Designing a nanobody against a metallopeptidase C-terminal domain

This site posed the problem of covering an acid-rich surface in which charged and polar groups sit beside exposed hydrocarbon. A binder had to bury the greasy patches while replacing the water it stripped from their neighbors. The target was an M10 family metallopeptidase C-terminal domain-containing protein from Dolichospermum circinale. None of the binders was made or assayed, so all structures and binding effects are predictions.

Target sequence: AGAGADRIIGNDLDNGLVGGAGNDALTGGAGNDVFSFAGNAAFTSASQGLDIIQDFGIGSDQILLSKSVFASLTSVVNELAVVEDDDLAGTSNGLIVYSFSSGSLYYNQNGAAAGFGAGGEFAILATVPTLTASNFSLV

Starting nanobody: QVQLQESGGGLVQAGGSLRLSCAASGSISRFNAMGWYRQAPGKQRELVAVIANGKTIYADSVKGRFTISRDNAKNTVYLQMDSLRPEDTAVYYCNAAIVGGGLYEYWGQGTQVTVSS

Numbering runs sequentially along each chain, without an antibody scheme. Mutations are always in the binder, and target residues are labeled as such. Each mutant was built on and compared with the baseline, the best design up to that point.

At the start, CDR2 lay over target L50, I52 and I124, with binder K55 reaching target D86 and E121. In CDR3, V99 rested on target D55, I58 and T127, while E105 paired with target R7, which also touched framework residues Y37 and W107.

The first mutant carried V50L, Y58T and G102E, and the predicted effect was positive. In CDR2, leucine kept valine's contact with target I52, and position 58 retained its backbone hydrogen bond to target N23. CDR3 residue 102 still only grazed target I58. Elsewhere, L47 gained contact with target D24 and L103 with target Q54, suggesting a snugger fit, though no single mutation could be credited. All three entered the baseline.

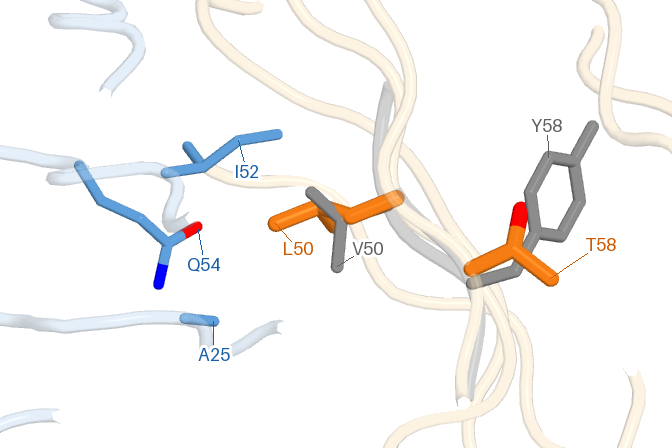
V50L and Y58T near target A25, I52 and Q54, with old side chains gray, new ones orange and target residues blue. The close-ups each come from a single predicted structure, whose polar contacts are dashed; a bond that most other predictions lack is treated as absent in the text.

N53K, T58K and V99A together were expected to hurt. In CDR2, N53 had hydrogen-bonded to the backbone of target S102 and A126, whereas lysine merely leaned on target V128. Alanine loosened the hold of position 99 on the target, while K58 kept the backbone bond. Either loss could explain the decline, and the baseline stayed.

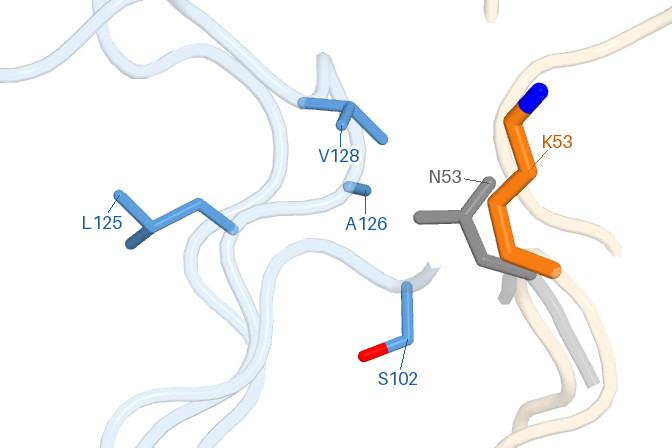
N53K with target S102, L125, A126 and V128.

For A33L, I51V and K55N, the predicted effect was strongly negative, and no reliable binding pose emerged. K55 had formed salt bridges with target D86 and E121 and a hydrogen bond with target Y106. Asparagine is shorter and uncharged, making this the likeliest cause. A33 in CDR1 had only brushed target Q54, and I51 had no stable contact.

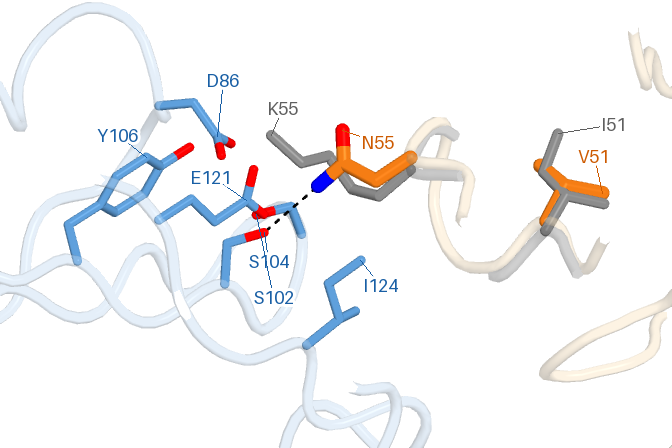
K55N and I51V with target D86, S102, Y106, E121 and I124.

The combination of I57K, E102Y and E105T was expected to hurt badly, leaving the placement uncertain. I57 had nestled among target N23, D24, L50 and I52, where lysine would bring a charge against hydrocarbon. Threonine also could not replace the salt bridge from E105 to target R7.

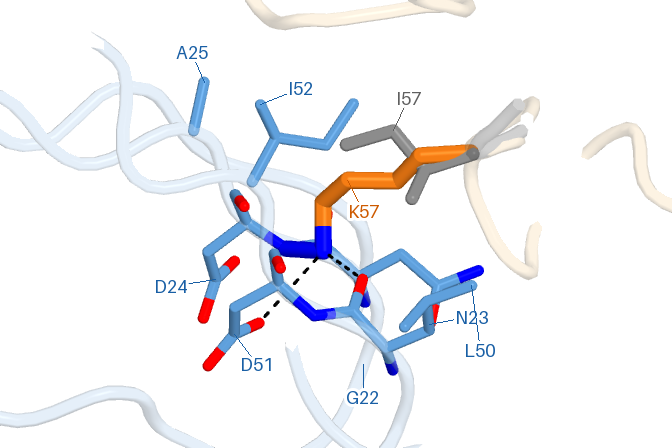
I57K with target N23, D24, L50 and I52.

N32D, A52L and A59E had a large negative predicted effect and gave no dependable complex. A52 in CDR2 had sat against target A126, perhaps with too little room for leucine. The other two mutations added acids at the rim of an already acidic surface, near target T127 and A5.

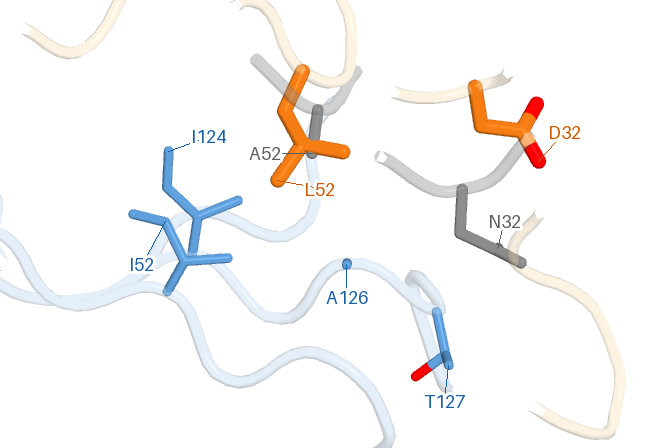
A52L and N32D with target I52, I124, A126 and T127.

Next came L50S, N53V and K55W, which were expected to hurt severely. The binder found no convincing position. Serine offered little to cover target I52, valine lacked the amide that had bonded to the target backbone, and tryptophan had no charge for the target's acid pair. Three CDR2 interactions were thus compromised at once.

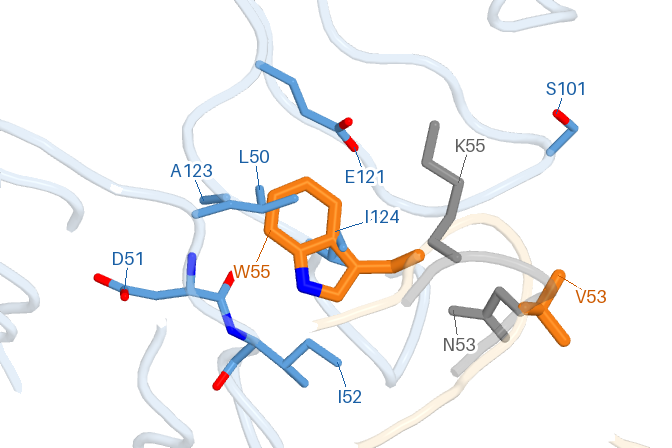
K55W and N53V laid onto the earlier design's pose, with target L50, I52, E121 and I124.

With N32Y, L50S and T56D, the predicted effect was again strongly negative, and the pose was unresolved. Serine at 50 recurred, this time with N53 and K55 intact. However, aspartate at 56 put a charge near hydrophobic target L50 and I124, and tyrosine added bulk beside target A126 and T127, so the cause remained ambiguous.

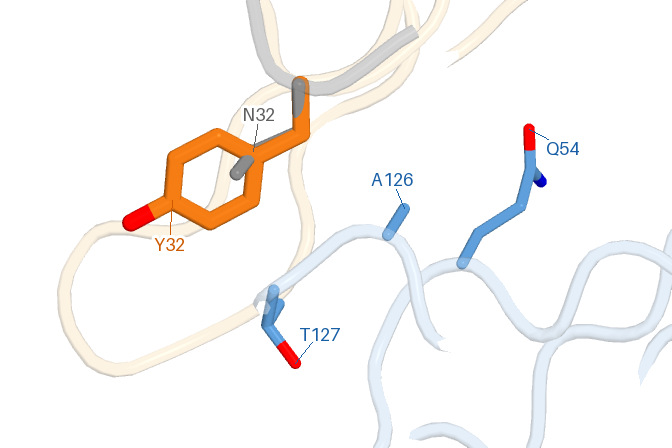
N32Y with target Q54, A126 and T127.

A mutant bearing L50Y, A59S and E102I was expected to hurt. Tyrosine kept the contact with target I52 and added a hydrogen bond to target Q54, while A52 also reached target I52. However, L103 lost target Q54, and position 59 lost its faint touch on target A5. A new hydrogen bond may yield little when it displaces water or another contact.

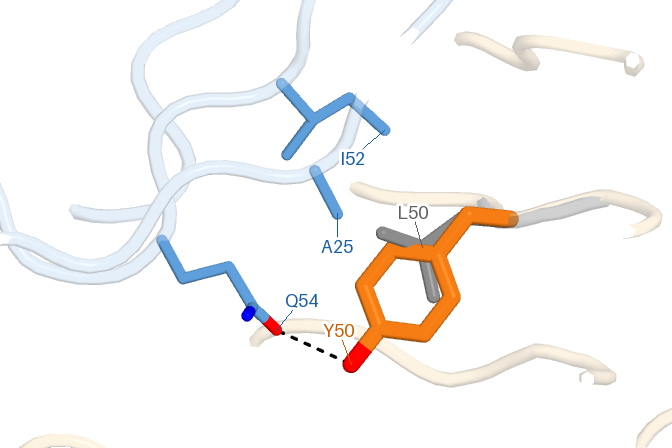
L50Y with target A25, I52 and Q54.

The predicted effect of N53I, I57N and E102F was sharply negative, with no trustworthy pose. The CDR2 mutations exchanged polar and nonpolar roles: isoleucine could not make the side-chain hydrogen bonds of N53, and asparagine was a poor cover for target L50 and I52. Both probably mismatched their surroundings.

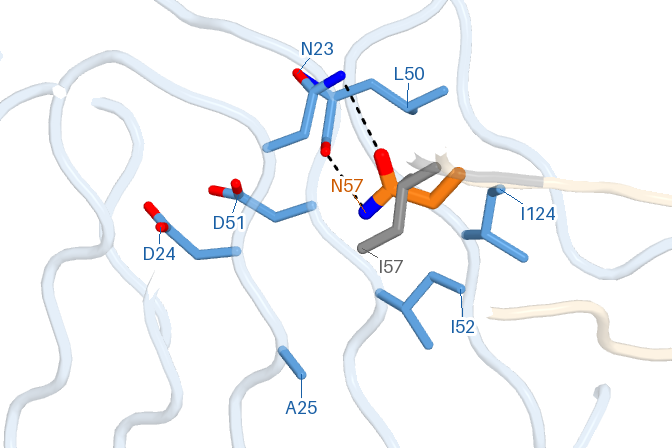
I57N with target N23, D24, L50 and I52.

L50I, T56I and I57F were expected to hurt greatly, and the binder could not be placed with confidence. All three new CDR2 side chains were hydrophobic, so greasiness alone was insufficient around target L50 and I52. Altered branching or the larger ring may have spoiled the fit.

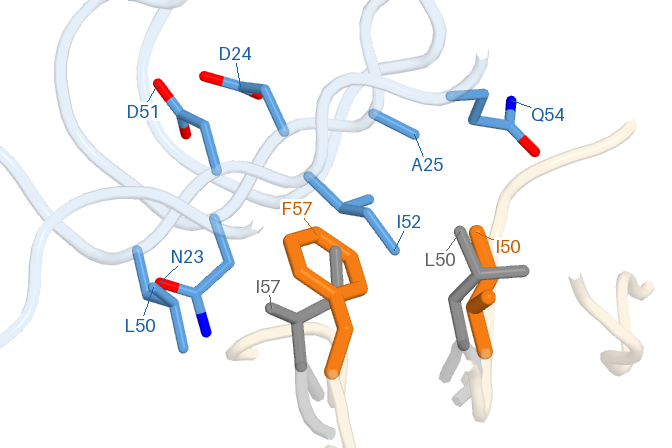
I57F and L50I with target N23, D24, L50, I52 and Q54.

L50H, T56N and E102I gave a negative predicted effect. Histidine touched target A25 and I52 and hydrogen-bonded to target Q54, while N53 gained a bond to the backbone of target L125 and K55 one to target S104. These contacts did not explain the decline. This mutant shared E102I with the L50Y mutant, so the rings at 50 could not be blamed alone.

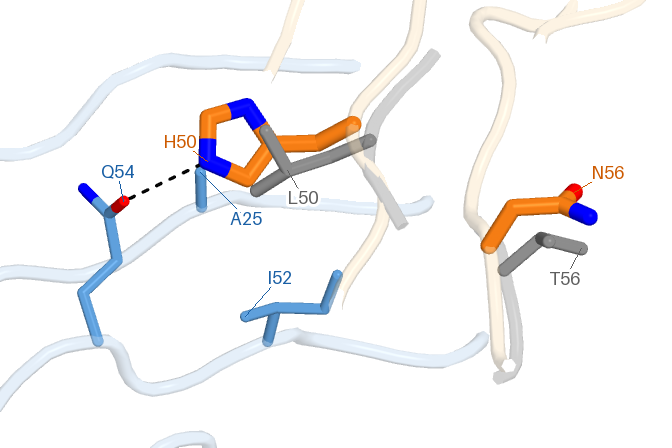
L50H and T56N with target A25, I52 and Q54.

Introducing I51K, A52K and L103R was expected to hurt considerably, and no credible pose remained. Lysine may have crowded target A126 at position 52 or disturbed the binder's own fold at 51. Arginine replaced a CDR3 leucine lying on target T27, Q54 and D55. The target's acidity evidently did not make positive charge welcome everywhere.

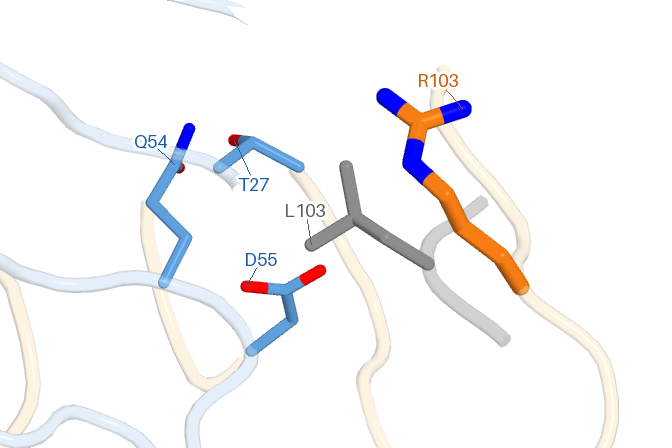
L103R laid onto the earlier design's pose, with target T27, Q54 and D55.

For A33N, T58Y and A59L, the predicted effect was negative. Asparagine gained a hydrogen bond to target Q54 and leucine pressed on target A5, but L47 lost target D24. That contact had appeared in the mutant that introduced T58, hinting that tyrosine at 58 seated this edge differently despite keeping the backbone bond.

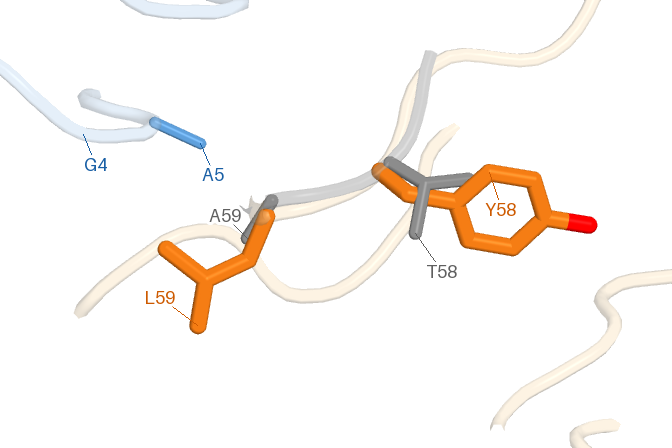
T58Y and A59L with target G4 and A5.

A33T, I98R and E105D were expected to help. Threonine turned the faint contact with target Q54 into a hydrogen bond, and the shorter aspartate preserved the salt bridge to target R7. R98 in CDR3, like the isoleucine before it, made no lasting contact. The new bond was a plausible contributor, although N33 had also formed one in a less favorable mutant. This design became the baseline.

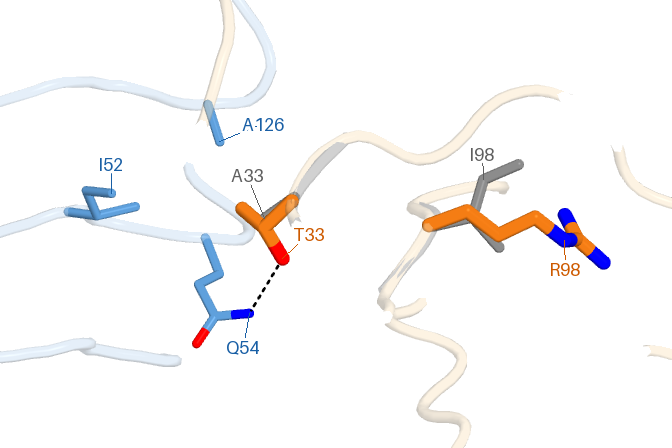
A33T and I98R with target I52, Q54 and A126.

S29F, G100E and E102Q also had a positive predicted effect. Neither position 29 in CDR1 nor 100 in CDR3 engaged the target before or after, Q102 still only skimmed target I58, and L103 lost target T27. The contacts offered no explanation, though replacing glycine might have steadied the loop. All three were carried forward.

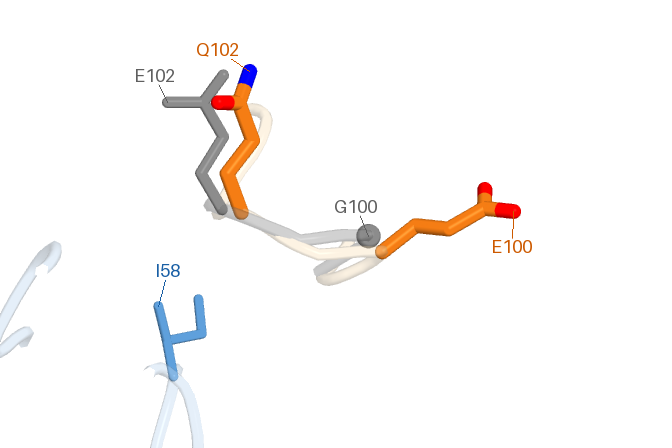
E102Q and G100E with target I58.

Combining I57L, A59P and D105N was expected to hurt substantially. Neutral asparagine lost the salt bridge to target R7, and L57 touched target D51 in place of target L50. Proline rested on target A5, but L47 lost both target A5 and D24, and L103 lost target Q54. New contacts from binder L50 to target Q54 and A52 to target I52 apparently did not compensate.

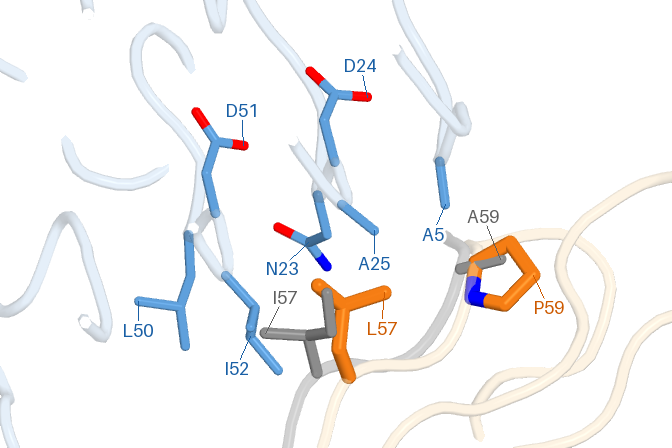
I57L and A59P with target A5, N23, D24, L50, D51 and I52.

The predicted effect of N32Y, K55D and A59E was heavily negative, without a well-defined pose. Aspartate at 55 would face target D86 and E121, turning attraction into repulsion. The other two mutations had each appeared in earlier mutants that fared as poorly, so they may have contributed.

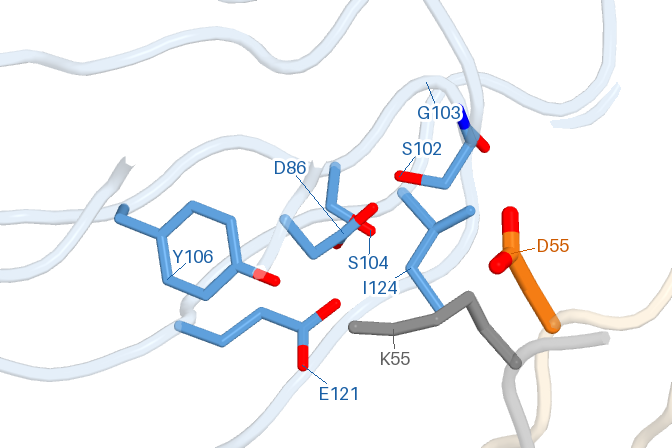
K55D with target D86, S102, Y106, E121 and I124.

T33I, A59I and G101D were expected to hurt. I33 lay against target Q54 and A126 but gave up threonine's hydrogen bond. I59 only brushed target D6 and N23, L47 lost target A5, and D101 in CDR3 stayed marginal to target I58. The lost bond and packing offered a reasonable explanation, and the baseline was retained.

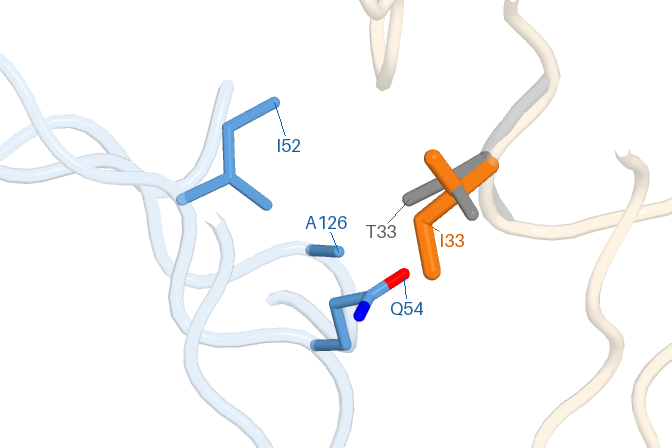
T33I with target I52, Q54 and A126.

The best design overall carried S29F, A33T, V50L, Y58T, I98R, G100E, G102Q and E105D. Its predicted binding was far better than that of the start, with moderate confidence in the modeled interface.

Final nanobody: QVQLQESGGGLVQAGGSLRLSCAASGSIFRFNTMGWYRQAPGKQRELVALIANGKTITADSVKGRFTISRDNAKNTVYLQMDSLRPEDTAVYYCNAARVEGQLYDYWGQGTQVTVSS

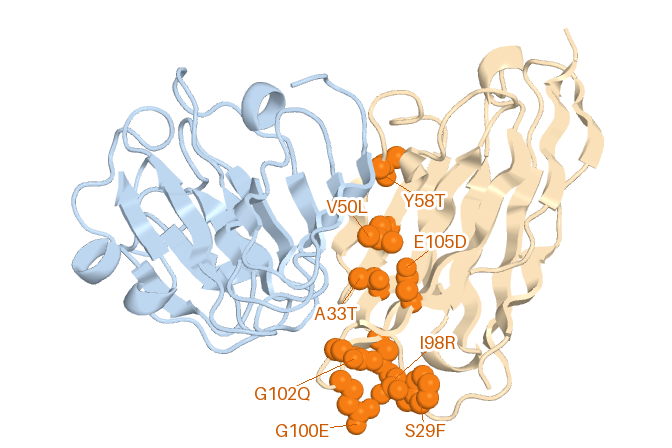
The final complex, with the target pale blue, the binder pale orange and side chains that differ from the start as orange spheres.

Because mutations always came in groups, the preferences at individual positions remained inferences. The predictions favored a closely fitted CDR2: lysine at 55 for target D86 and E121, asparagine at 53 for the backbone of target S102 and A126, isoleucine at 57 over target L50 and I52, leucine at 50 on target I52, and a small alanine at 52 against target A126. Around this core, they favored threonine at 33 for target Q54, aliphatic V99 and L103 near target D55, and an acid at 105 facing target R7 alongside Y37 and W107. Position 58 bonded through its backbone, with threonine in the best design.

The predictions disfavored mutants that removed either charge pairing, altered N53 or I57, enlarged A52, replaced A59 or put a hydrophobic residue at 102. Extra hydrogen bonds or extra hydrocarbon did not reliably help, and the favored designs kept the core chemistry intact while adjusting its edges.